The target is a DUF3791 domain-containing protein from Eubacteriales: MEANKILLQSLYKKIILEFSIRTGKDLEESMNYFYTSQIYELISEGVSDLHCRGAKYLAEELMLEEGFIEHKGFLK

The starting binder is a nanobody, numbered sequentially along its chain: QVQLQESGGGLVQAGGSLRLSCAASGSDYPIYGMGWYRQAPGKQREFVAISMTLLEVYAGSVKGRFTISRDNAKNTVYLQMNSLEPEDTAVYYCNVKARRTKYWGQGTQVTVSA

Predicted complex (target, then binder):
Amino acid sequence: MEANKILLQSLYKKIILEFSIRTGKDLEESMNYFYTSQIYELISEGVSDLHCRGAKYLAEELMLEEGFIEHKGFLK
Amino acid sequence: QVQLQESGGGLVQAGGSLRLSCAASGSDYPIYGMGWYRQAPGKQREFVAISMTLLEVYAGSVKGRFTISRDNAKNTVYLQMNSLEPEDTAVYYCNVKARRTKYWGQGTQVTVSA
């Protein structure tokens, strides 16, 4: 899938926008969260099928990673 | 300061199994992603598997053979490694993320003999 760079950039934009909307962070800050995230590392390295997940799922995972929302099973 | 303790490595014959553990301590806040990377001699560190909050993700080379799981009450992640091959020989590193900081374990050696 050598020609999917444009599709990946579209996915990244959608993740960043969804994150920005839900957290209230501006675009620049939202981009910083995304591009320093585990999600981005995995997608950009091409070693998994994570890029096949929907942008809303990935944005929610990013919010959980950064602590803007919580998952009830992680309390301690 | 988060501290990571890996265990479970060792020598095993091809086709065998090992279970790696990594316990995190010293954090007063949730640990969101817990996973494993590995590094064979002369190669770059590569992703193996990660347990994120909603998803478990595997490298293609281990999918179907390795299973990641976690016990959130103990802040411990496990990697069940089945059908091991000599190519799986590497130092396996635990990796976790808490509050925008990544922490790495000291590594545990896994050696798979033919």

The target site spans helical residues from Gln38 to Glu66, along with loop residues such as Val47, Asp49, His71 and Phe74. The starting nanobody has no reliable placement on it. All structures and outcomes here are computed, and real binding may differ.

## Mutant 1

What would you expect Thr53Gly + Val57Ile, at CDR2 positions with no established contacts, to do to predicted binding?

Probably nothing. Removing one side chain and enlarging another leaves the nanobody without a settled pose, and the starting design remains the running best.

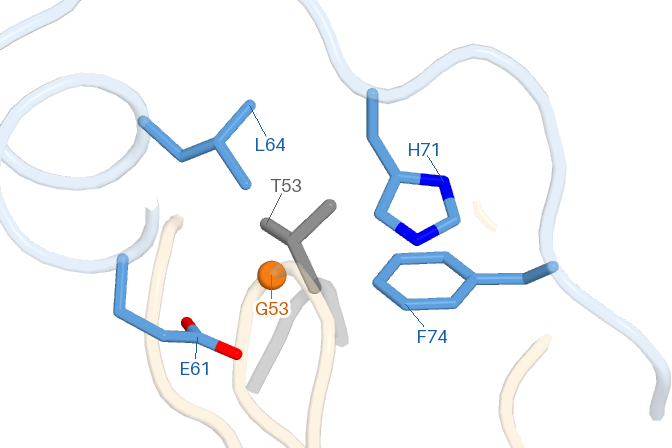
Thr53Gly near target Glu61, Leu64, His71 and Phe74, with the old side chain gray, the new orange and the target blue. Only one of the repeated predictions is pictured each time, with dashes for its possible hydrogen bonds; the text follows the consensus of the predictions, so the two can differ.

## Mutant 2

Does Tyr32Arg + Leu54Tyr + Val57Ala, in the still unplaced CDR1 and CDR2, make a better binder?

No, a worse one is predicted. With no dependable pose, contacts cannot explain the decline.

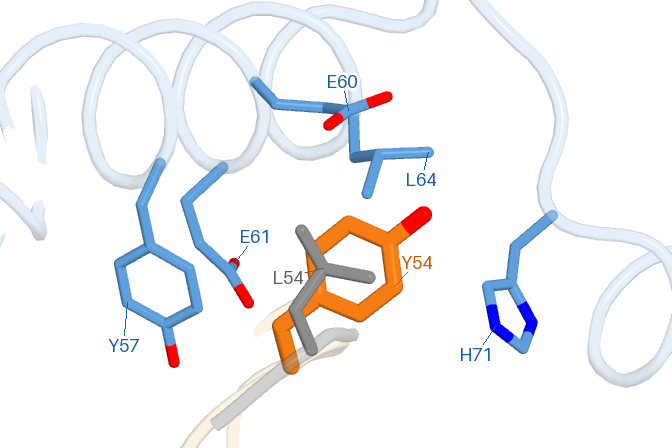
Leu54Tyr beside target Tyr57, Glu60, Glu61, Leu64 and His71.

## Mutant 3

Compared with the running best, does Ile50Thr + Ala59Val, at CDR2 positions without known partners, improve binding?

No, predicted binding is on a par, and the placement stays uncertain.

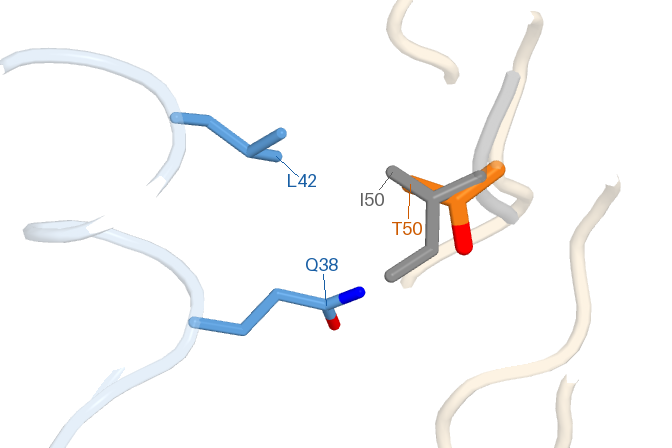
Ile50Thr near target Gln38 and Leu42.

## Mutant 4

True or false: Tyr29Glu + Ile50Met + Thr53Ile, again replacing residues without defined contacts, binds less tightly than the running best.

False; predicted binding is roughly equal, although a pose emerges. Met50 rests against target Leu42. Ile53 packs against target Leu64, His71 and Phe74 while its backbone hydrogen-bonds to Glu61, and Glu29 finds no lasting partner. The mutant is not carried forward.

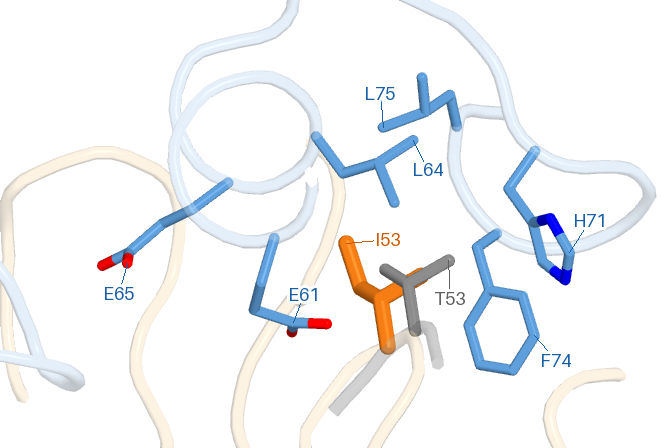
Thr53Ile among target Glu61, Leu64, His71 and Phe74.

## Mutant 5

What should Met52Trp + Leu54Asp + Arg100Thr, in the unplaced CDR2 and CDR3, do to predicted binding?

Probably weaken it. Bulk is added and the net charge becomes more negative, but without a trustworthy pose the cause is unclear.

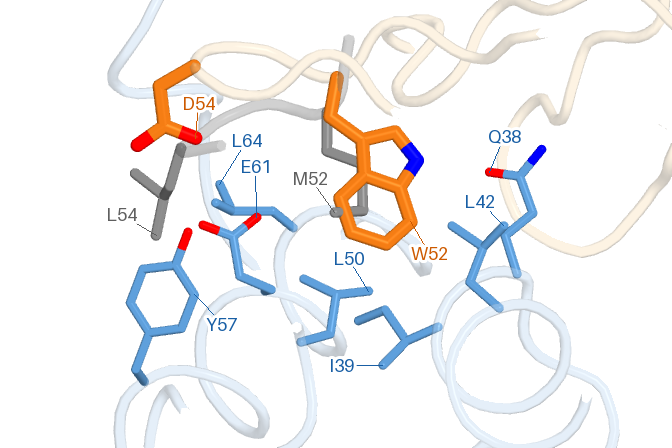
Met52Trp and Leu54Asp near target Gln38, Leu42, Tyr57 and Glu61.

## Mutant 6

Does Gly33Ser + Leu55Met + Lys102Tyr, which alters a residue without known contacts in each CDR, make a better binder?

Yes, by prediction, and it becomes the running best. Ser33 hydrogen-bonds to target Gln38, and Tyr102 lies against that same glutamine. Met55 packs against target Arg53, Tyr57, Leu58 and Glu61, with a backbone hydrogen bond to Glu61. Anchoring at separate patches may settle the pose, though no substitution earns the credit alone.

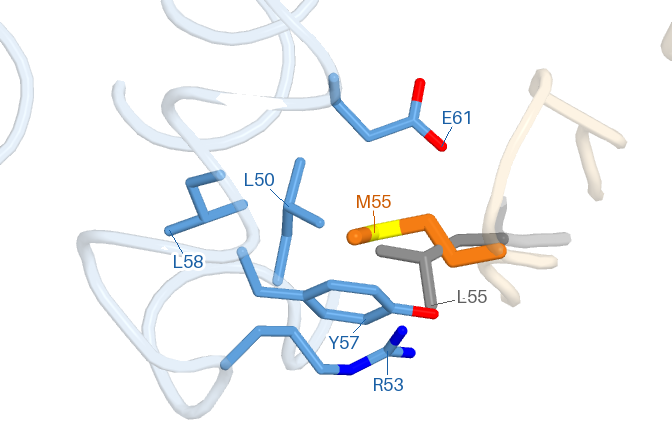
Leu55Met among target Leu50, Arg53, Tyr57, Leu58 and Glu61.

## Mutant 7

Binder Ile31 in CDR1 has no stable contact. In CDR2, Tyr58 grazes target Val47, Ser48 and Asp49, and Ala59 grazes Val47. Does Ile31Leu + Tyr58His + Ala59Phe improve on the running best?

No, predicted binding declines, and the pose becomes uncertain again. Phenylalanine may crowd the target's loop, or the other substitutions may disturb the binder's own shape.

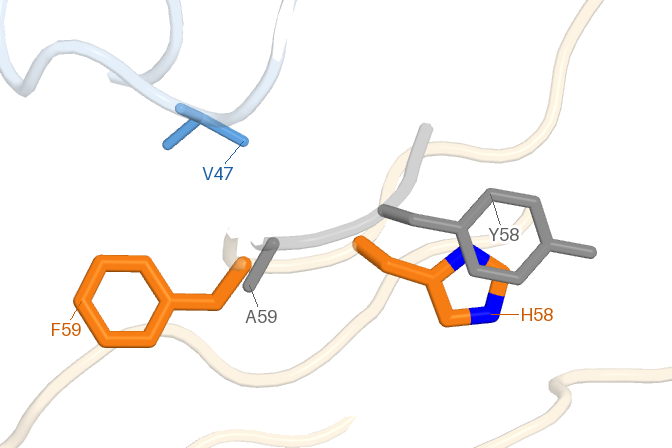
Tyr58His and Ala59Phe near target Val47.

## Mutant 8

Binder Ser33 hydrogen-bonds to target Gln38, and Arg100 forms a salt bridge with target Glu66. True or false: Ser33Ala + Arg100Asn binds less tightly than the running best.

True, it is predicted to bind less tightly. Ala33 loses hold of the target, and Asn100 only brushes Glu66. Losing the hydroxyl and the positive charge probably outweighs new packing of binder Ile50 against Gln38.

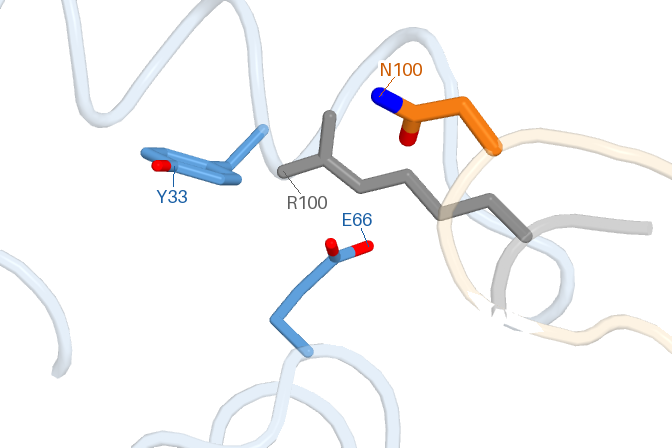
Ser33's partner edit Arg100Asn beside target Tyr33 and Glu66.

## Mutant 9

Binder Tyr32 hydrogen-bonds to target Glu61 and packs against Leu64 and Glu65, while Lys97 in CDR3 forms a salt bridge with Glu65. What would you expect from Tyr32Trp + Lys97His?

Probably no change in predicted binding, so the running best stands. Trp32 preserves tyrosine's contacts and also reaches target Gln38 and Ile39. His97 trades the salt bridge for a hydrogen bond to Gln38. Gains and losses may cancel.

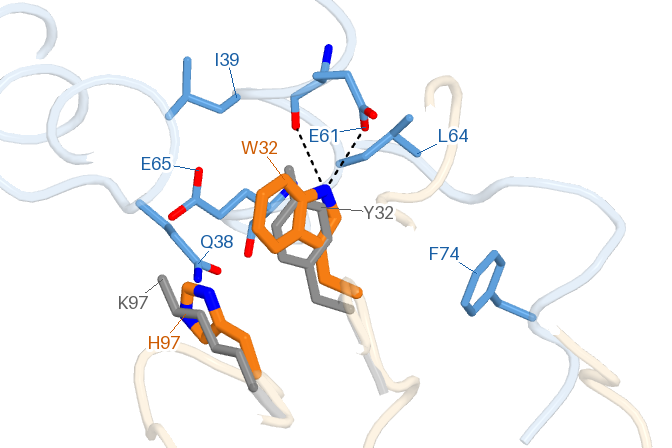
Tyr32Trp and Lys97His among target Gln38, Ile39, Glu61, Leu64 and Glu65.

## Mutant 10

Binder Ile50 lightly touches target Gln38 and Leu42, and the backbone of Glu56 hydrogen-bonds to target Arg53. Does Ile50Leu + Glu56Arg make a better binder?

No, the prediction is worse. Leu50 packs against Gln38, but Arg56 loses the backbone bond and merely skims target Lys76. Binder Lys63 also loses its salt bridge to target Asp49. A positive charge near Arg53 and Lys76 may shift CDR2 unfavorably.

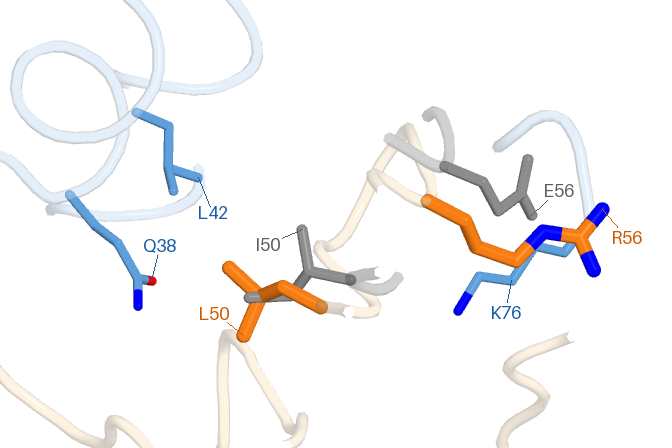
Ile50Leu and Glu56Arg with target Gln38, Leu42 and Lys76.

## Mutant 11

Binder Thr53 packs against target Leu64, His71 and Phe74, with a backbone bond to Glu61, while Arg99 has no steady partner. Does Thr53Ile + Arg99Gly improve on the running best?

Yes, predicted binding improves, and both substitutions are kept. Ile53 has the same partners, and Gly99 has none. Isoleucine may suit this largely nonpolar patch better than threonine. However, it brought no net gain in mutant 4, so context or Gly99 may matter.

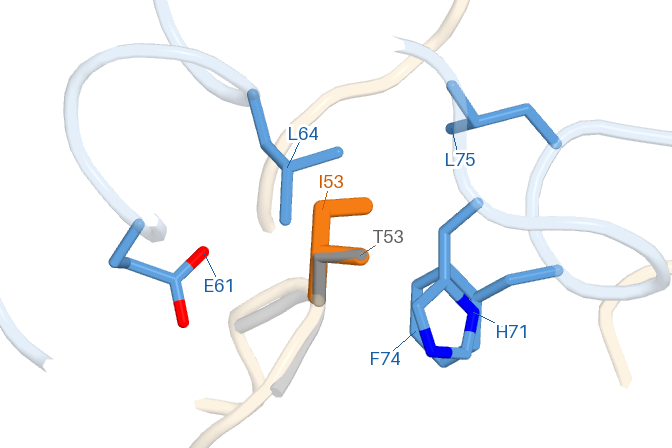
Thr53Ile against target Glu61, Leu64, His71, Phe74 and Leu75.

## Mutant 12

Binder Tyr29 makes no persistent contact, and Met52 packs against target Leu50 and Glu61. True or false: Tyr29Glu + Met52Leu binds less tightly than the running best.

False; it is predicted to bind more tightly and becomes the running best. Leu52 packs against target Leu42 and Glu61, while Glu29 stays unengaged and binder Met55 loses its backbone bond. Branched leucine may fit more snugly, though its effect is not isolated.

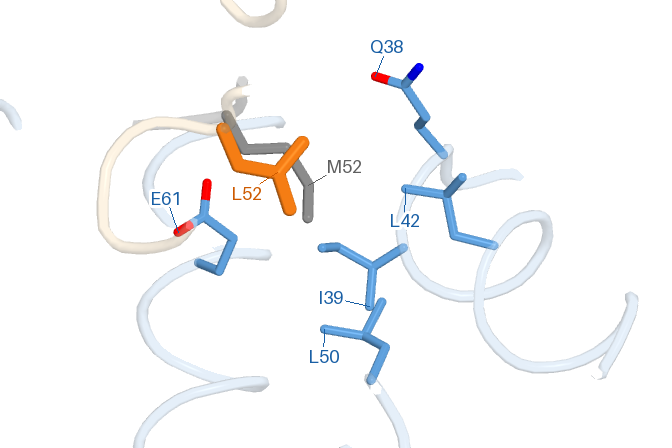
Met52Leu near target Leu42, Leu50 and Glu61.

## Mutant 13

Binder Tyr32 and Ser33 hydrogen-bond to target Glu61 and Gln38 respectively, and Tyr58 skims the target's Val47 loop. What should Tyr32Phe + Ser33Gly + Tyr58Leu do to predicted binding?

Probably weaken it greatly. Phe32 retains only packing against target Glu65, and Gly33 hardly reaches Gln38. Leu58 gains a backbone bond to target Ser48, but binder Gly60 loses its bond to Val47. The missing hydroxyls at 32 and 33 are a likely cause, consistent with mutant 8.

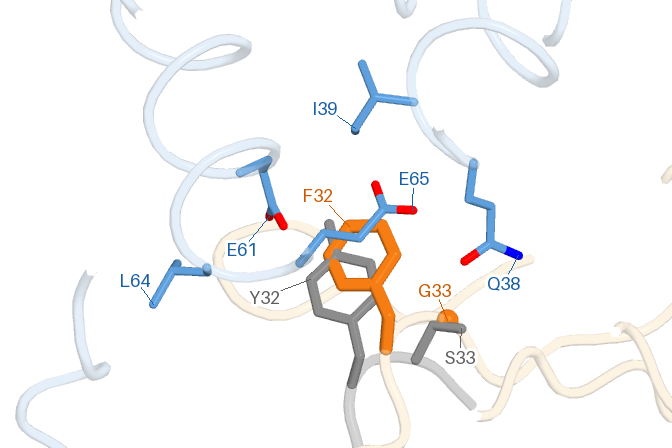
Tyr32Phe and Ser33Gly near target Gln38, Glu61, Leu64 and Glu65.

## Mutant 14

Binder Asp28 has no regular partner. Ile53 covers target Leu64, His71 and Phe74, and Leu54 packs against target Glu60, Glu61, Leu64 and His71. Does Asp28Thr + Ile53Ser + Leu54Gly make a better binder?

No, a far worse one is predicted. Backbone bonds to Glu61 survive, but Ser53 packs only against Leu64, Gly54 has no side chain to pack, and Thr28 stays unengaged. Backbone bonds apparently cannot replace the lost nonpolar surface.

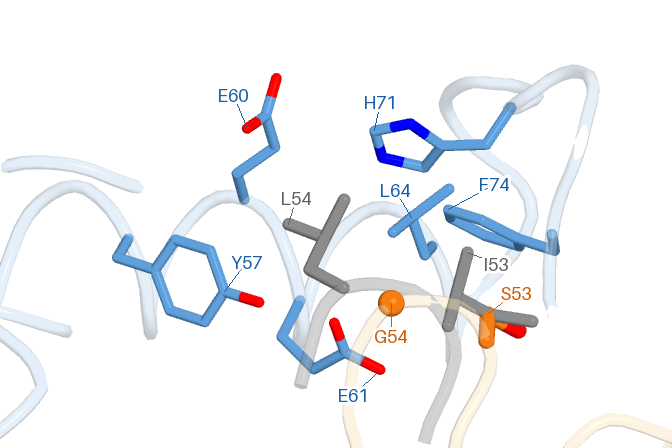
Leu54Gly and Ile53Ser beside target Tyr57, Glu61, Leu64, His71 and Phe74.

## Mutant 15

Binder Pro30 in CDR1 makes no steady contact. Does Pro30Arg improve on the running best?

Yes, predicted binding improves, and the substitution is kept. Arg30 hydrogen-bonds to the backbone of target Leu64, near the end of a helix. This lone substitution accounts for the gain, probably through the new bond and a charge that complements nearby glutamates.

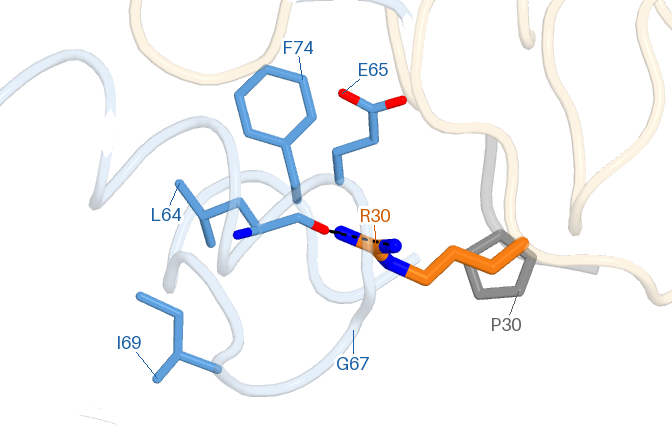
Pro30Arg near target Leu64, Glu65 and Gly67.

## Mutant 16

Binder Leu52 packs against target Leu42 and Glu61, and Ala59 grazes target Val47. True or false: Leu52Trp + Ala59Tyr binds less tightly than the running best.

True, predicted binding is much weaker. Trp52 hydrogen-bonds to target Gln38 and spreads across Ile39, Leu42, Leu50 and Glu61. Tyr59 packs against Val47, which binder Phe47 no longer does. Despite the added contacts, crowding seems plausible: Trp52 and an aromatic residue at 59 each appeared in an earlier setback.

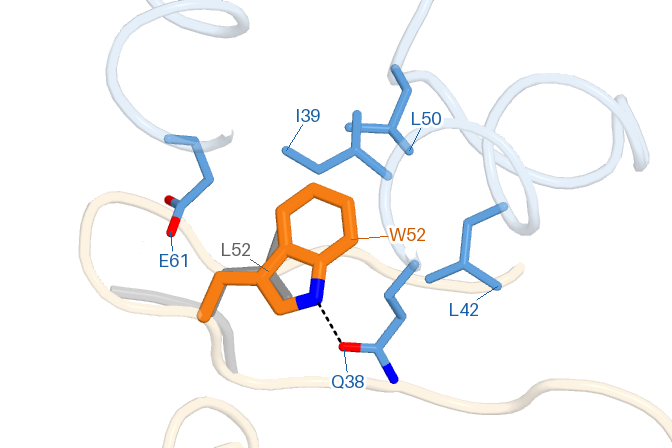
Leu52Trp among target Gln38, Ile39, Leu42, Leu50 and Glu61.

## The overall best

Mutant 15 is the best design, with a confidently modelled interface and far better predicted binding than the start. It carries Tyr29Glu + Pro30Arg + Gly33Ser + Met52Leu + Thr53Ile + Leu55Met + Arg99Gly + Lys102Tyr.

Its sequence is: QVQLQESGGGLVQAGGSLRLSCAASGSDERIYSMGWYRQAPGKQREFVAISLILMEVYAGSVKGRFTISRDNAKNTVYLQMNSLEPEDTAVYYCNVKAGRTYYWGQGTQVTVSA

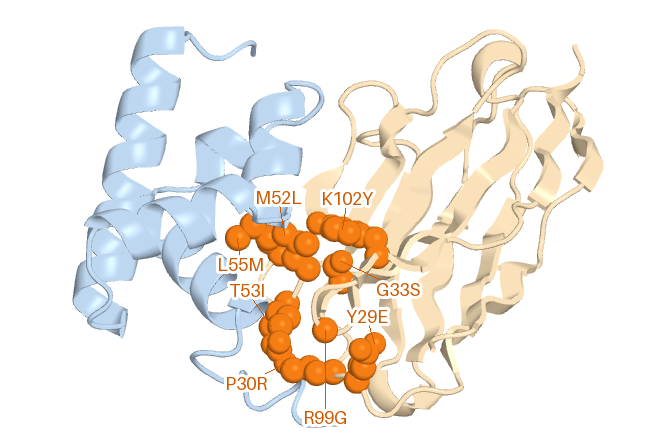
The final complex, with the target pale blue, the binder pale orange and the side chains that differ from the start as orange spheres.

## What this target wants

The predictions favor medium-sized nonpolar side chains in CDR2. Binder Leu52, Ile53, Leu54 and Met55 surround target Glu61 and cover Leu42, Tyr57, Leu58, Leu64, His71 and Phe74.

In CDR1 they favor hydrogen-bond donors: Arg30 for the backbone of target Leu64, tyrosine or perhaps tryptophan at 32 for Glu61, and Ser33 for Gln38. Around the edge, binder Lys63, Lys97 and Arg100 pair with target Asp49, Glu65 and Glu66, while Tyr102 meets Gln38 and Glu41.

The predictions disfavor removing the donors at 32 and 33, shrinking 53 and 54 together, replacing Tyr58 or Arg100, and placing arginine at 56 or aromatic bulk at 52 or 59. These cautions come from combined substitutions, so each position's share remains uncertain.